Target, a class F sortase from Kribbella: MLLPQIAVSAQVIPIAADGGILTPPSNPRAVGWWSAGAQPGARIGSAVMTAHTVHTGGGAFDDLDKLRPGALVTVITSTGRITYVVTSMTNYPKQSLAKHATELFDQTTSGRLVLVTCEDWNGKVYLSNAVALAEPVR

Starting binder, a nanobody numbered sequentially along its chain: QVQLVESGGGLVQAGGSLRLSCAASRSEYPIAVDGWYRQAPGKQRELVADILLSGITNYADSVKGRFTIARDNAKNTAYLQMNSLKPEDTAVYYCNAVLSGGIPPPLWGQGTQVTVSS

Modelled complex:
Amino acid sequence: MLLPQIAVSAQVIPIAADGGILTPPSNPRAVGWWSAGAQPGARIGSAVMTAHTVHTGGGAFDDLDKLRPGALVTVITSTGRITYVVTSMTNYPKQSLAKHATELFDQTTSGRLVLVTCEDWNGKVYLSNAVALAEPVR
Amino acid sequence: QVQLVESGGGLVQAGGSLRLSCAASRSEYPIAVDGWYRQAPGKQRELVADILLSGITNYADSVKGRFTIARDNAKNTAYLQMNSLKPEDTAVYYCNAVLSGGIPPPLWGQGTQVTVSS
Repeated sequence: MLLPQIAVSAQVIPIAADGGILTPPSNPRAVGWWSAGAQPGARIGSAVMTAHTVHTGGGAFDDLDKLRPGALVTVITSTGRITYVVTSMTNYPKQSLAKHATELFDQTTSGRLVLVTCEDWNGKVYLSNAVALAEPVR
Repeated sequence: QVQLVESGGGLVQAGGSLRLSCAASRSEYPIAVDGWYRQAPGKQRELVADILLSGITNYADSVKGRFTIARDNAKNTAYLQMNSLKPEDTAVYYCNAVLSGGIPPPLWGQGTQVTVSS
């Protein structure tokens, strides 16, 4: 995965929801793709990806909340490149993500990319989730 | 893993009633949102009703006043009471749930058929 606007170059590995929640890969520099959701480049559904935000640095999605609409995201697969354009960047306060999760992770939409991480560290816990939506170019 | 199992569907005459149930297996995280969606042949899946942990409910305009969503937290089960059923309500009904915690992808049941004959 390449996110030039925030200087991200990261390996993407499959992850599953354990106990009904997604946990990013143990490697903080890696990105996890939710394997029960749509594949990157699928014509239908949301390809959901998450990574760590580390308040001291080193997380692949440390700067995810700095993406702006129009930013490019490239996913490189064994079959080629898939380029997306960010269409929205939204911060969801703690517990607000659950109200929107069925919409954000909807597998019946036209093909899209959903990037999600925790953010807004207050010294103890992360207070929100950052969610970027991106659509395939063309 | 957390599983959702729907029950209570079937064949009913127009004007009749059905109660759908959605039982969730136990989870470390409480359910934050329970919902019911439906999909008729050749149509997109649509929200019918949902209920938040707070008790706030939402309904599709087409079912307001006829359908009621409720939740039994002790049984980890959501219910959809469907009254004054119409042939247009014929669909596969899916329950859905979103857990409180982490990054929660939505959970889906396998679906239960509701058929309303005229």

The site spans two faces of the sortase. One is a helical stretch including L97, A98, A101, T102 and F105. The other is a loop carrying A17, G20, I21 and L22, near the strand residues W34, T50 and V116. The nanobody reaches both mainly through CDR3, while its framework residues Y37 and W108 rest on target T102.

All structures and binding effects described here are computed, and none has been tested experimentally. Each variant is compared with the parent sequence, the best design up to that point, and mutations always refer to the binder.

## Variant 1: L99P/G101E

L99P/G101E is expected to reduce affinity sharply. In the parent sequence, CDR3 residue L99 lies against target G20, and G101 grazes target I21. The variant has no reliable bound model. Proline restricts the backbone and glutamate adds charge, but their effects cannot be separated here.

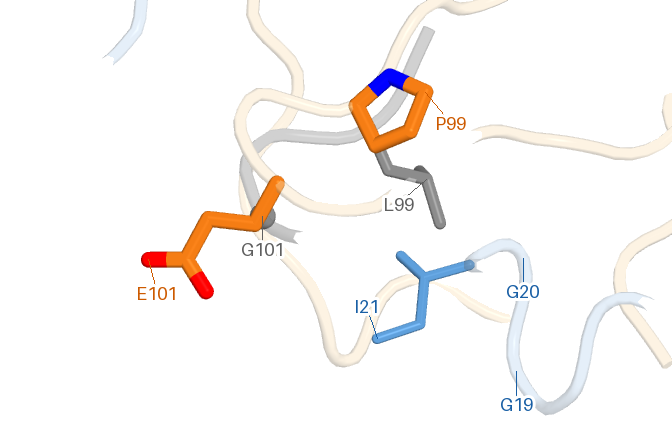
L99P/G101E laid onto the parent pose near target G19, G20 and I21, with old side chains gray, new ones orange and target residues blue. Throughout, dashed lines are the polar contacts of just the one model drawn; a bond that most other predictions lack is treated as absent in the text.

## Variant 2: L99I/G101S/P105F

With L99I/G101S/P105F, computed binding goes up. Positions 99 and 101 keep their contacts. Binder P105 touched target I21, L22 and W34; phenylalanine gives up I21 but reaches target A17 and F105, plausibly covering more of this nonpolar patch.

Binder G102 also gains a backbone hydrogen bond to target N129, and binder I103 and P104 reach target C118 and A98, respectively, although I103 loses its backbone bond to target L22. No single mutation can take the credit. All three enter the parent sequence.

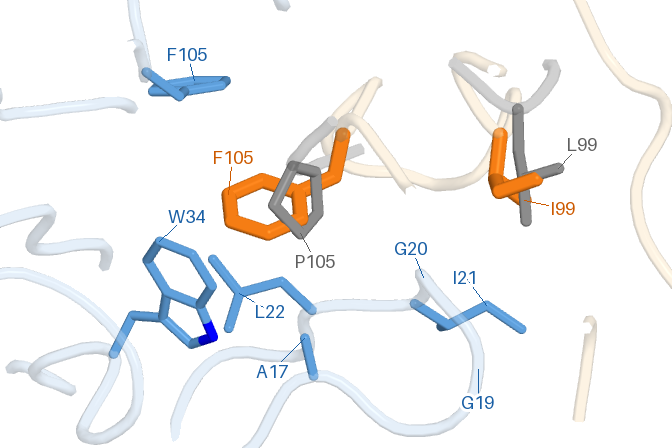
P105F and L99I beside target A17, G20, I21, L22, W34 and F105.

## Variant 3: G102T

G102T is predicted to bind much worse. Threonine touches target C118, but the glycine's backbone hydrogen bond to target N129 disappears, as does the contact of binder I99 with target G20. A β-branched residue may be unable to adopt the shape that glycine gives this part of CDR3.

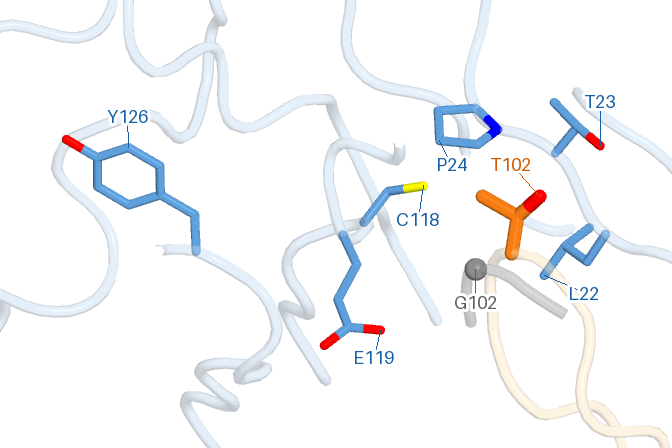
G102T near target L22, T23, P24 and C118.

## Variant 4: L52I/F105Y

Predicted affinity is lower for L52I/F105Y. CDR2 position 52 still lies against target K99. Tyrosine keeps the phenylalanine's contacts and adds a hydrogen bond to target W34, while binder I103 regains its backbone bond to target L22. However, binder I99, G102 and L107 lose contacts with target G20, N129 and G19, respectively. The hydroxyl may suit this nonpolar patch poorly despite finding a partner, though L52I could also be responsible.

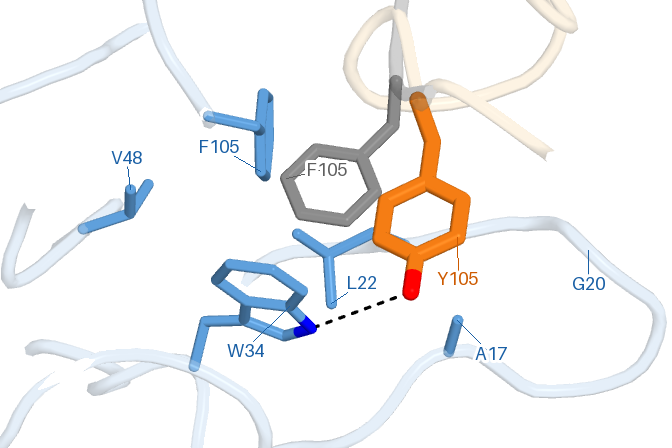
F105Y with target A17, G20, L22, W34 and F105.

## Variant 5: L107A

L107A is expected to be a far weaker binder. The CDR3 leucine covers target G19 and G20, and with alanine the complex cannot be modeled dependably. Glycines leave their backbone exposed, and a methyl group is probably too short to reach that surface.

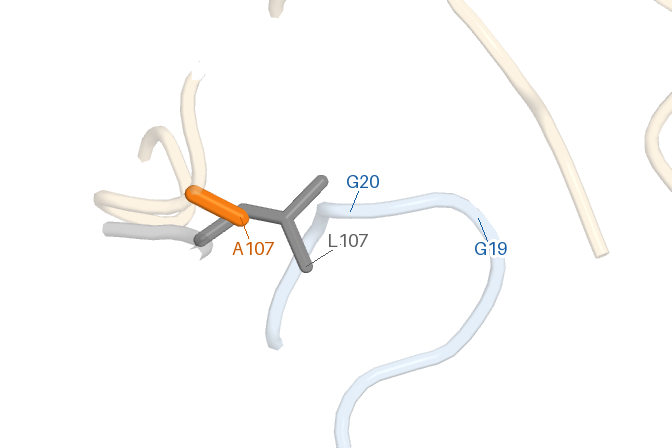
L107A opposite target G19 and G20.

## Variant 6: I99L/F105I

I99L/F105I is expected to enhance affinity. The restored leucine at 99 touches target I21 instead of G20. Binder I105 retains the ring's contacts with target A17, L22, W34 and F105 and adds a backbone-to-backbone hydrogen bond with target G20. Binder I103 also recovers its backbone bond to target L22.

The contacts of binder V33 with target A98 and binder L107 with target G19 fade, along with the bond from binder G102 to target N129, so none of these appears essential. A smaller hydrophobe at 105 may let the two backbones pair more closely, but the mutations are not tested apart. Both join the parent sequence.

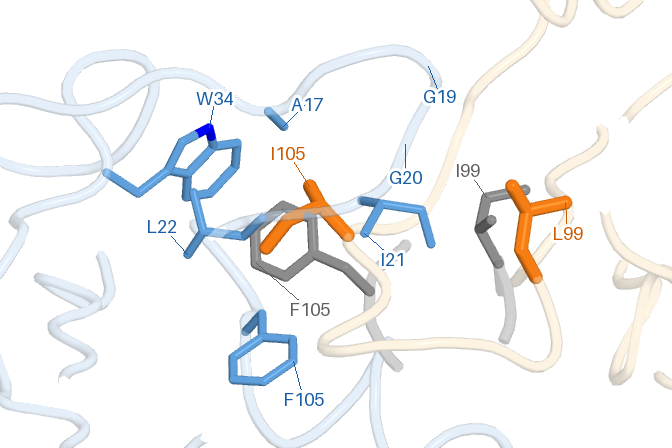
F105I and I99L among target A17, G20, I21, L22, W34 and F105.

## Variant 7: S101R/I103P

Computed binding goes down steeply with S101R/I103P. Binder S101 only brushes target I21, whereas I103 nestles among target L22, T50, F105, V116 and C118 and pairs with the L22 backbone. No credible complex emerges for the variant. Proline lacks both an amide hydrogen and isoleucine's reach, making it the likelier cause, although arginine may contribute.

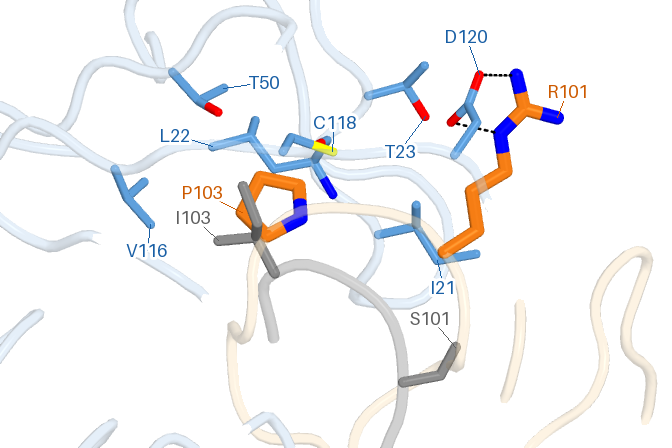
I103P and S101R near target I21, L22, T50, V116 and C118.

## Variant 8: S101T

S101T leaves predicted affinity essentially unchanged. Threonine sits more firmly on target I21 than serine does, but CDR1 residue Y29 loses its contact with that same residue. One contact seems to replace another, and the parent sequence keeps serine.

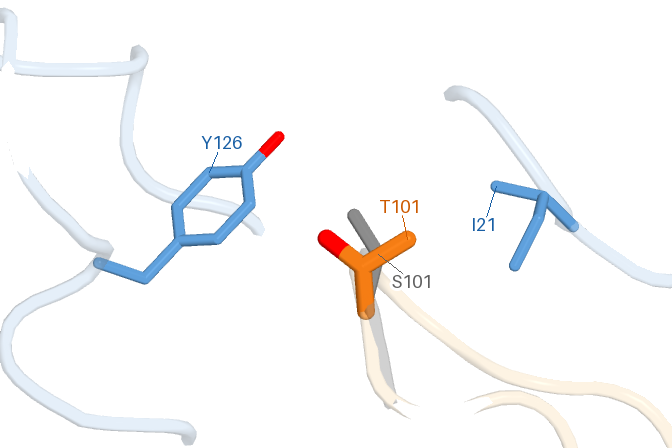
S101T beside target I21 and Y126.

## Variant 9: S101E

S101E is predicted to bind about as well as the parent sequence and is not retained. Glutamate skims target I21 and K94 without forming a salt bridge, consistent with a position at the rim of the interface. This tolerance points toward proline as the liability in variant 1, although the surrounding sequence differs.

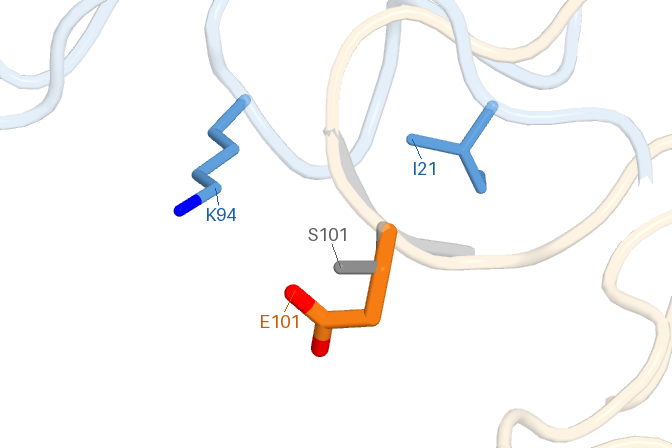
S101E beside target I21 and K94.

## Variant 10: V33A/V98F

For V33A/V98F, predicted affinity is much lower. CDR1 residue V33 has only a glancing contact with target A98 and K99, while CDR3 residue V98 fits against target A98 and A101. The variant's placement is uncertain. A phenyl ring may crowd the helix where valine fits, but shortening V33 could also remove support for the loops.

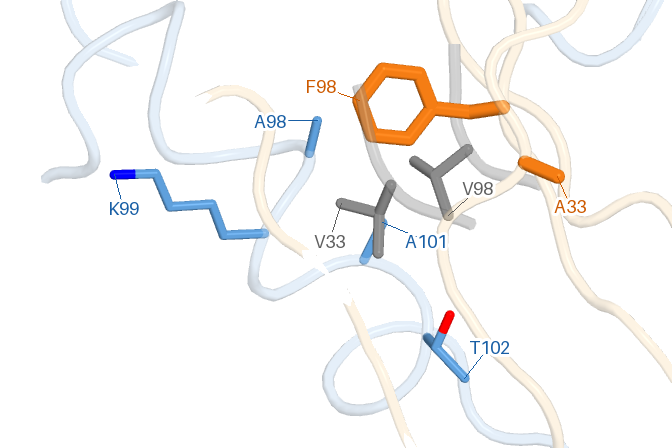
V98F and V33A laid onto the parent pose near target A98, K99, A101 and T102.

## Variant 11: P106Y

P106Y is expected to reduce affinity greatly. Binder P106 rests on the helix at target A101, T102 and F105, and tyrosine yields no trustworthy pose. Proline probably supplies both a compact packing surface and a constrained backbone, neither of which tyrosine preserves.

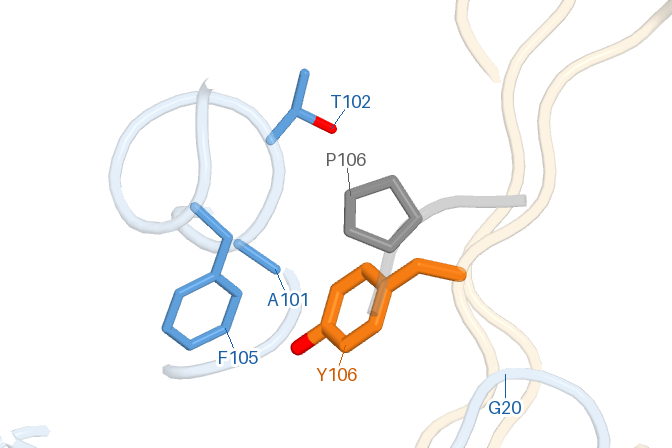
P106Y laid onto the parent pose near target G20, A101, T102 and F105.

## Variant 12: A32F/L99W/P104T

A32F/L99W/P104T is predicted to bind far worse. In the parent sequence, CDR1 residue A32 lightly meets target A98, binder L99 contacts target I21, and binder P104 lies against target L97 and A98. Modeling gives no convincing arrangement for the variant. The two large rings might obstruct binding, or losing proline might loosen CDR3.

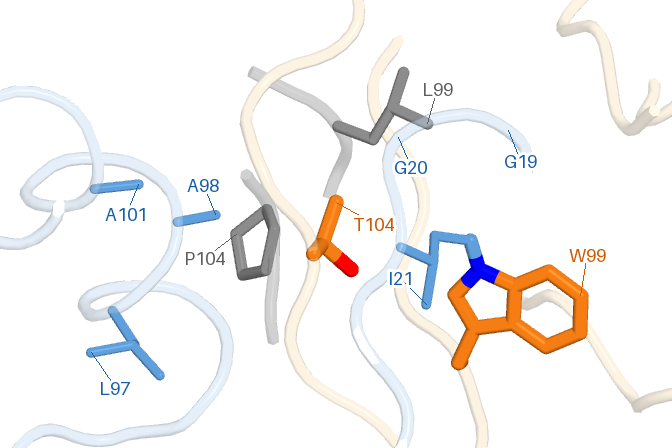
P104T and L99W near target G20, I21, L97 and A98.

## Variant 13: I105H

With I105H, computed binding goes down substantially. Histidine keeps the backbone bond to target G20 and the contacts with target A17, W34 and F105, but trades packing on L22 for packing on G20. Binder V33 regains target A98. With so much preserved, the likely costs are the lost L22 contact and a polar ring in nonpolar surroundings.

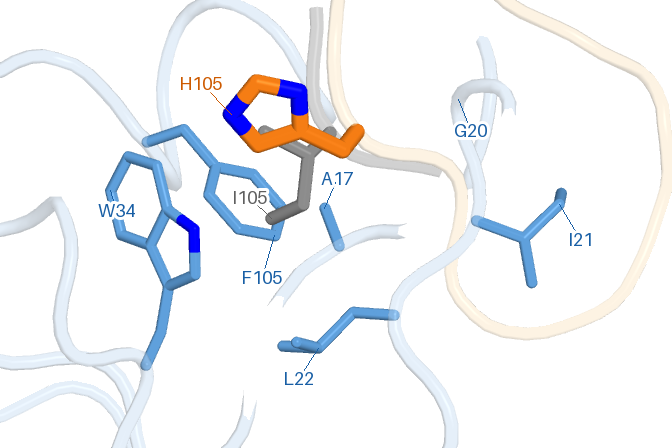
I105H among target A17, G20, L22, W34 and F105.

## Variant 14: D34N

D34N is expected to be a stronger binder and becomes the parent sequence. Neither aspartate nor asparagine at this CDR1 position makes a persistent contact with the target, so the contacts do not explain the gain. Removing the charge might stabilize the nanobody's own structure, but that is conjecture.

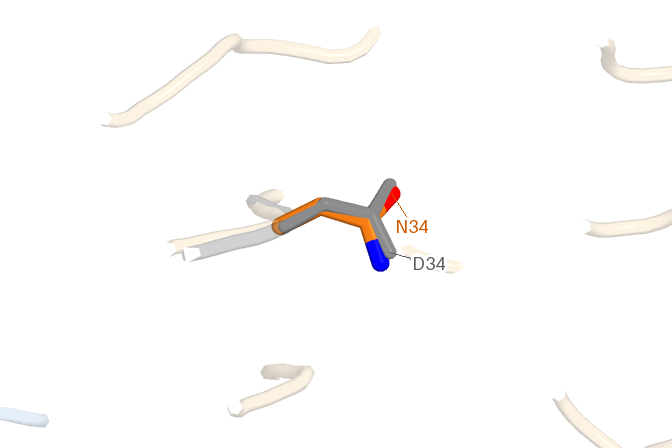
D34N, with no target residue close enough to be drawn.

## Variant 15: P104Q

Predicted affinity is far lower with P104Q. Binder P104 touches target L97 and A98, whereas glutamine keeps only A98. A flexible, polar residue probably sacrifices both hydrophobic packing and loop rigidity. The loss of this proline may therefore also contribute to the result of variant 12.

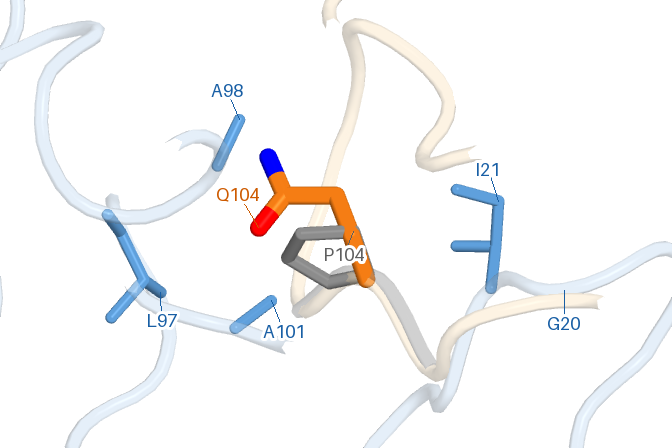
P104Q beside target L97, A98 and A101.

## Variant 16: I105V

Computed binding holds roughly steady with I105V. Valine keeps target L22 and W34 and the backbone bond to G20, on which it now also packs. It no longer reaches target A17 or F105, and binder P106 loses target A101. The retained nonpolar contacts and backbone pairing appear sufficient. Isoleucine stays in the parent sequence.

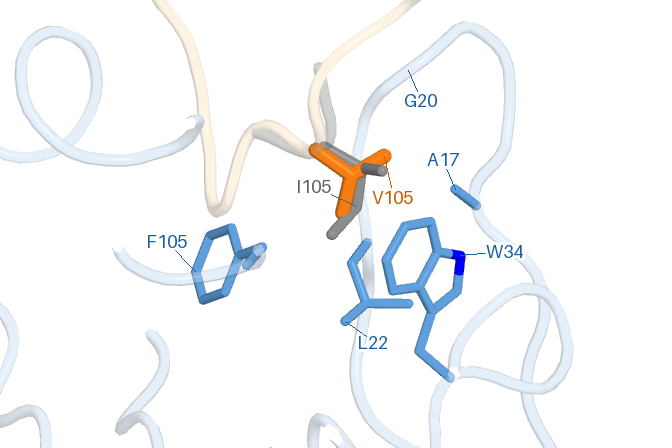
I105V among target A17, G20, L22, W34 and F105.

## The resulting design

The best design is variant 14, which differs from the start by D34N/G101S/P105I. It is predicted to bind far better than the starting nanobody, with a confidently modeled interface.

Final sequence: QVQLVESGGGLVQAGGSLRLSCAASRSEYPIAVNGWYRQAPGKQRELVADILLSGITNYADSVKGRFTIARDNAKNTAYLQMNSLKPEDTAVYYCNAVLSSGIPIPLWGQGTQVTVSS

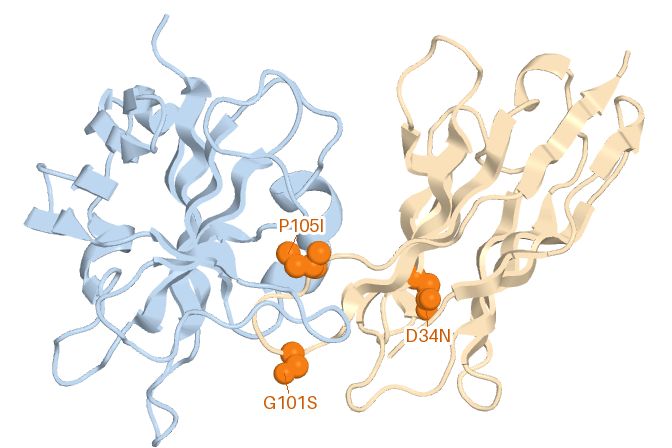
The final complex, with the target pale blue, the binder pale orange and side chains that differ from the start as orange spheres.

## What this target wants from a binder

The predictions favor a compact, hydrophobic CDR3 segment from 103 to 107. Binder I103 reaches target L22, F105, V116 and C118, and binder position 105 suits isoleucine or valine against target L22 and W34. Together, these two positions form backbone hydrogen bonds with target L22 and G20. Prolines at 104 and 106 fit the target helix, leucine at 107 covers target G20, and glycine is preferred to threonine at 102.

Around this core, binder V98 meets target A98 and A101, binder Y29 and L99 meet target I21, and binder L52 meets target K99. Target T102 is held by binder Y37, N96 and W108, and framework R45 forms a salt bridge with target D106. Binder position 101 accepts serine, threonine or glutamate, while 34 favors asparagine over aspartate.

The models argue against histidine at 105, shortening L107 to alanine, and replacing either proline with a larger, more polar residue. New prolines at 99 or 103, tyrosine at 105, and aromatic rings at 32, 98 or 99 also warrant caution, although each is seen only alongside other mutations.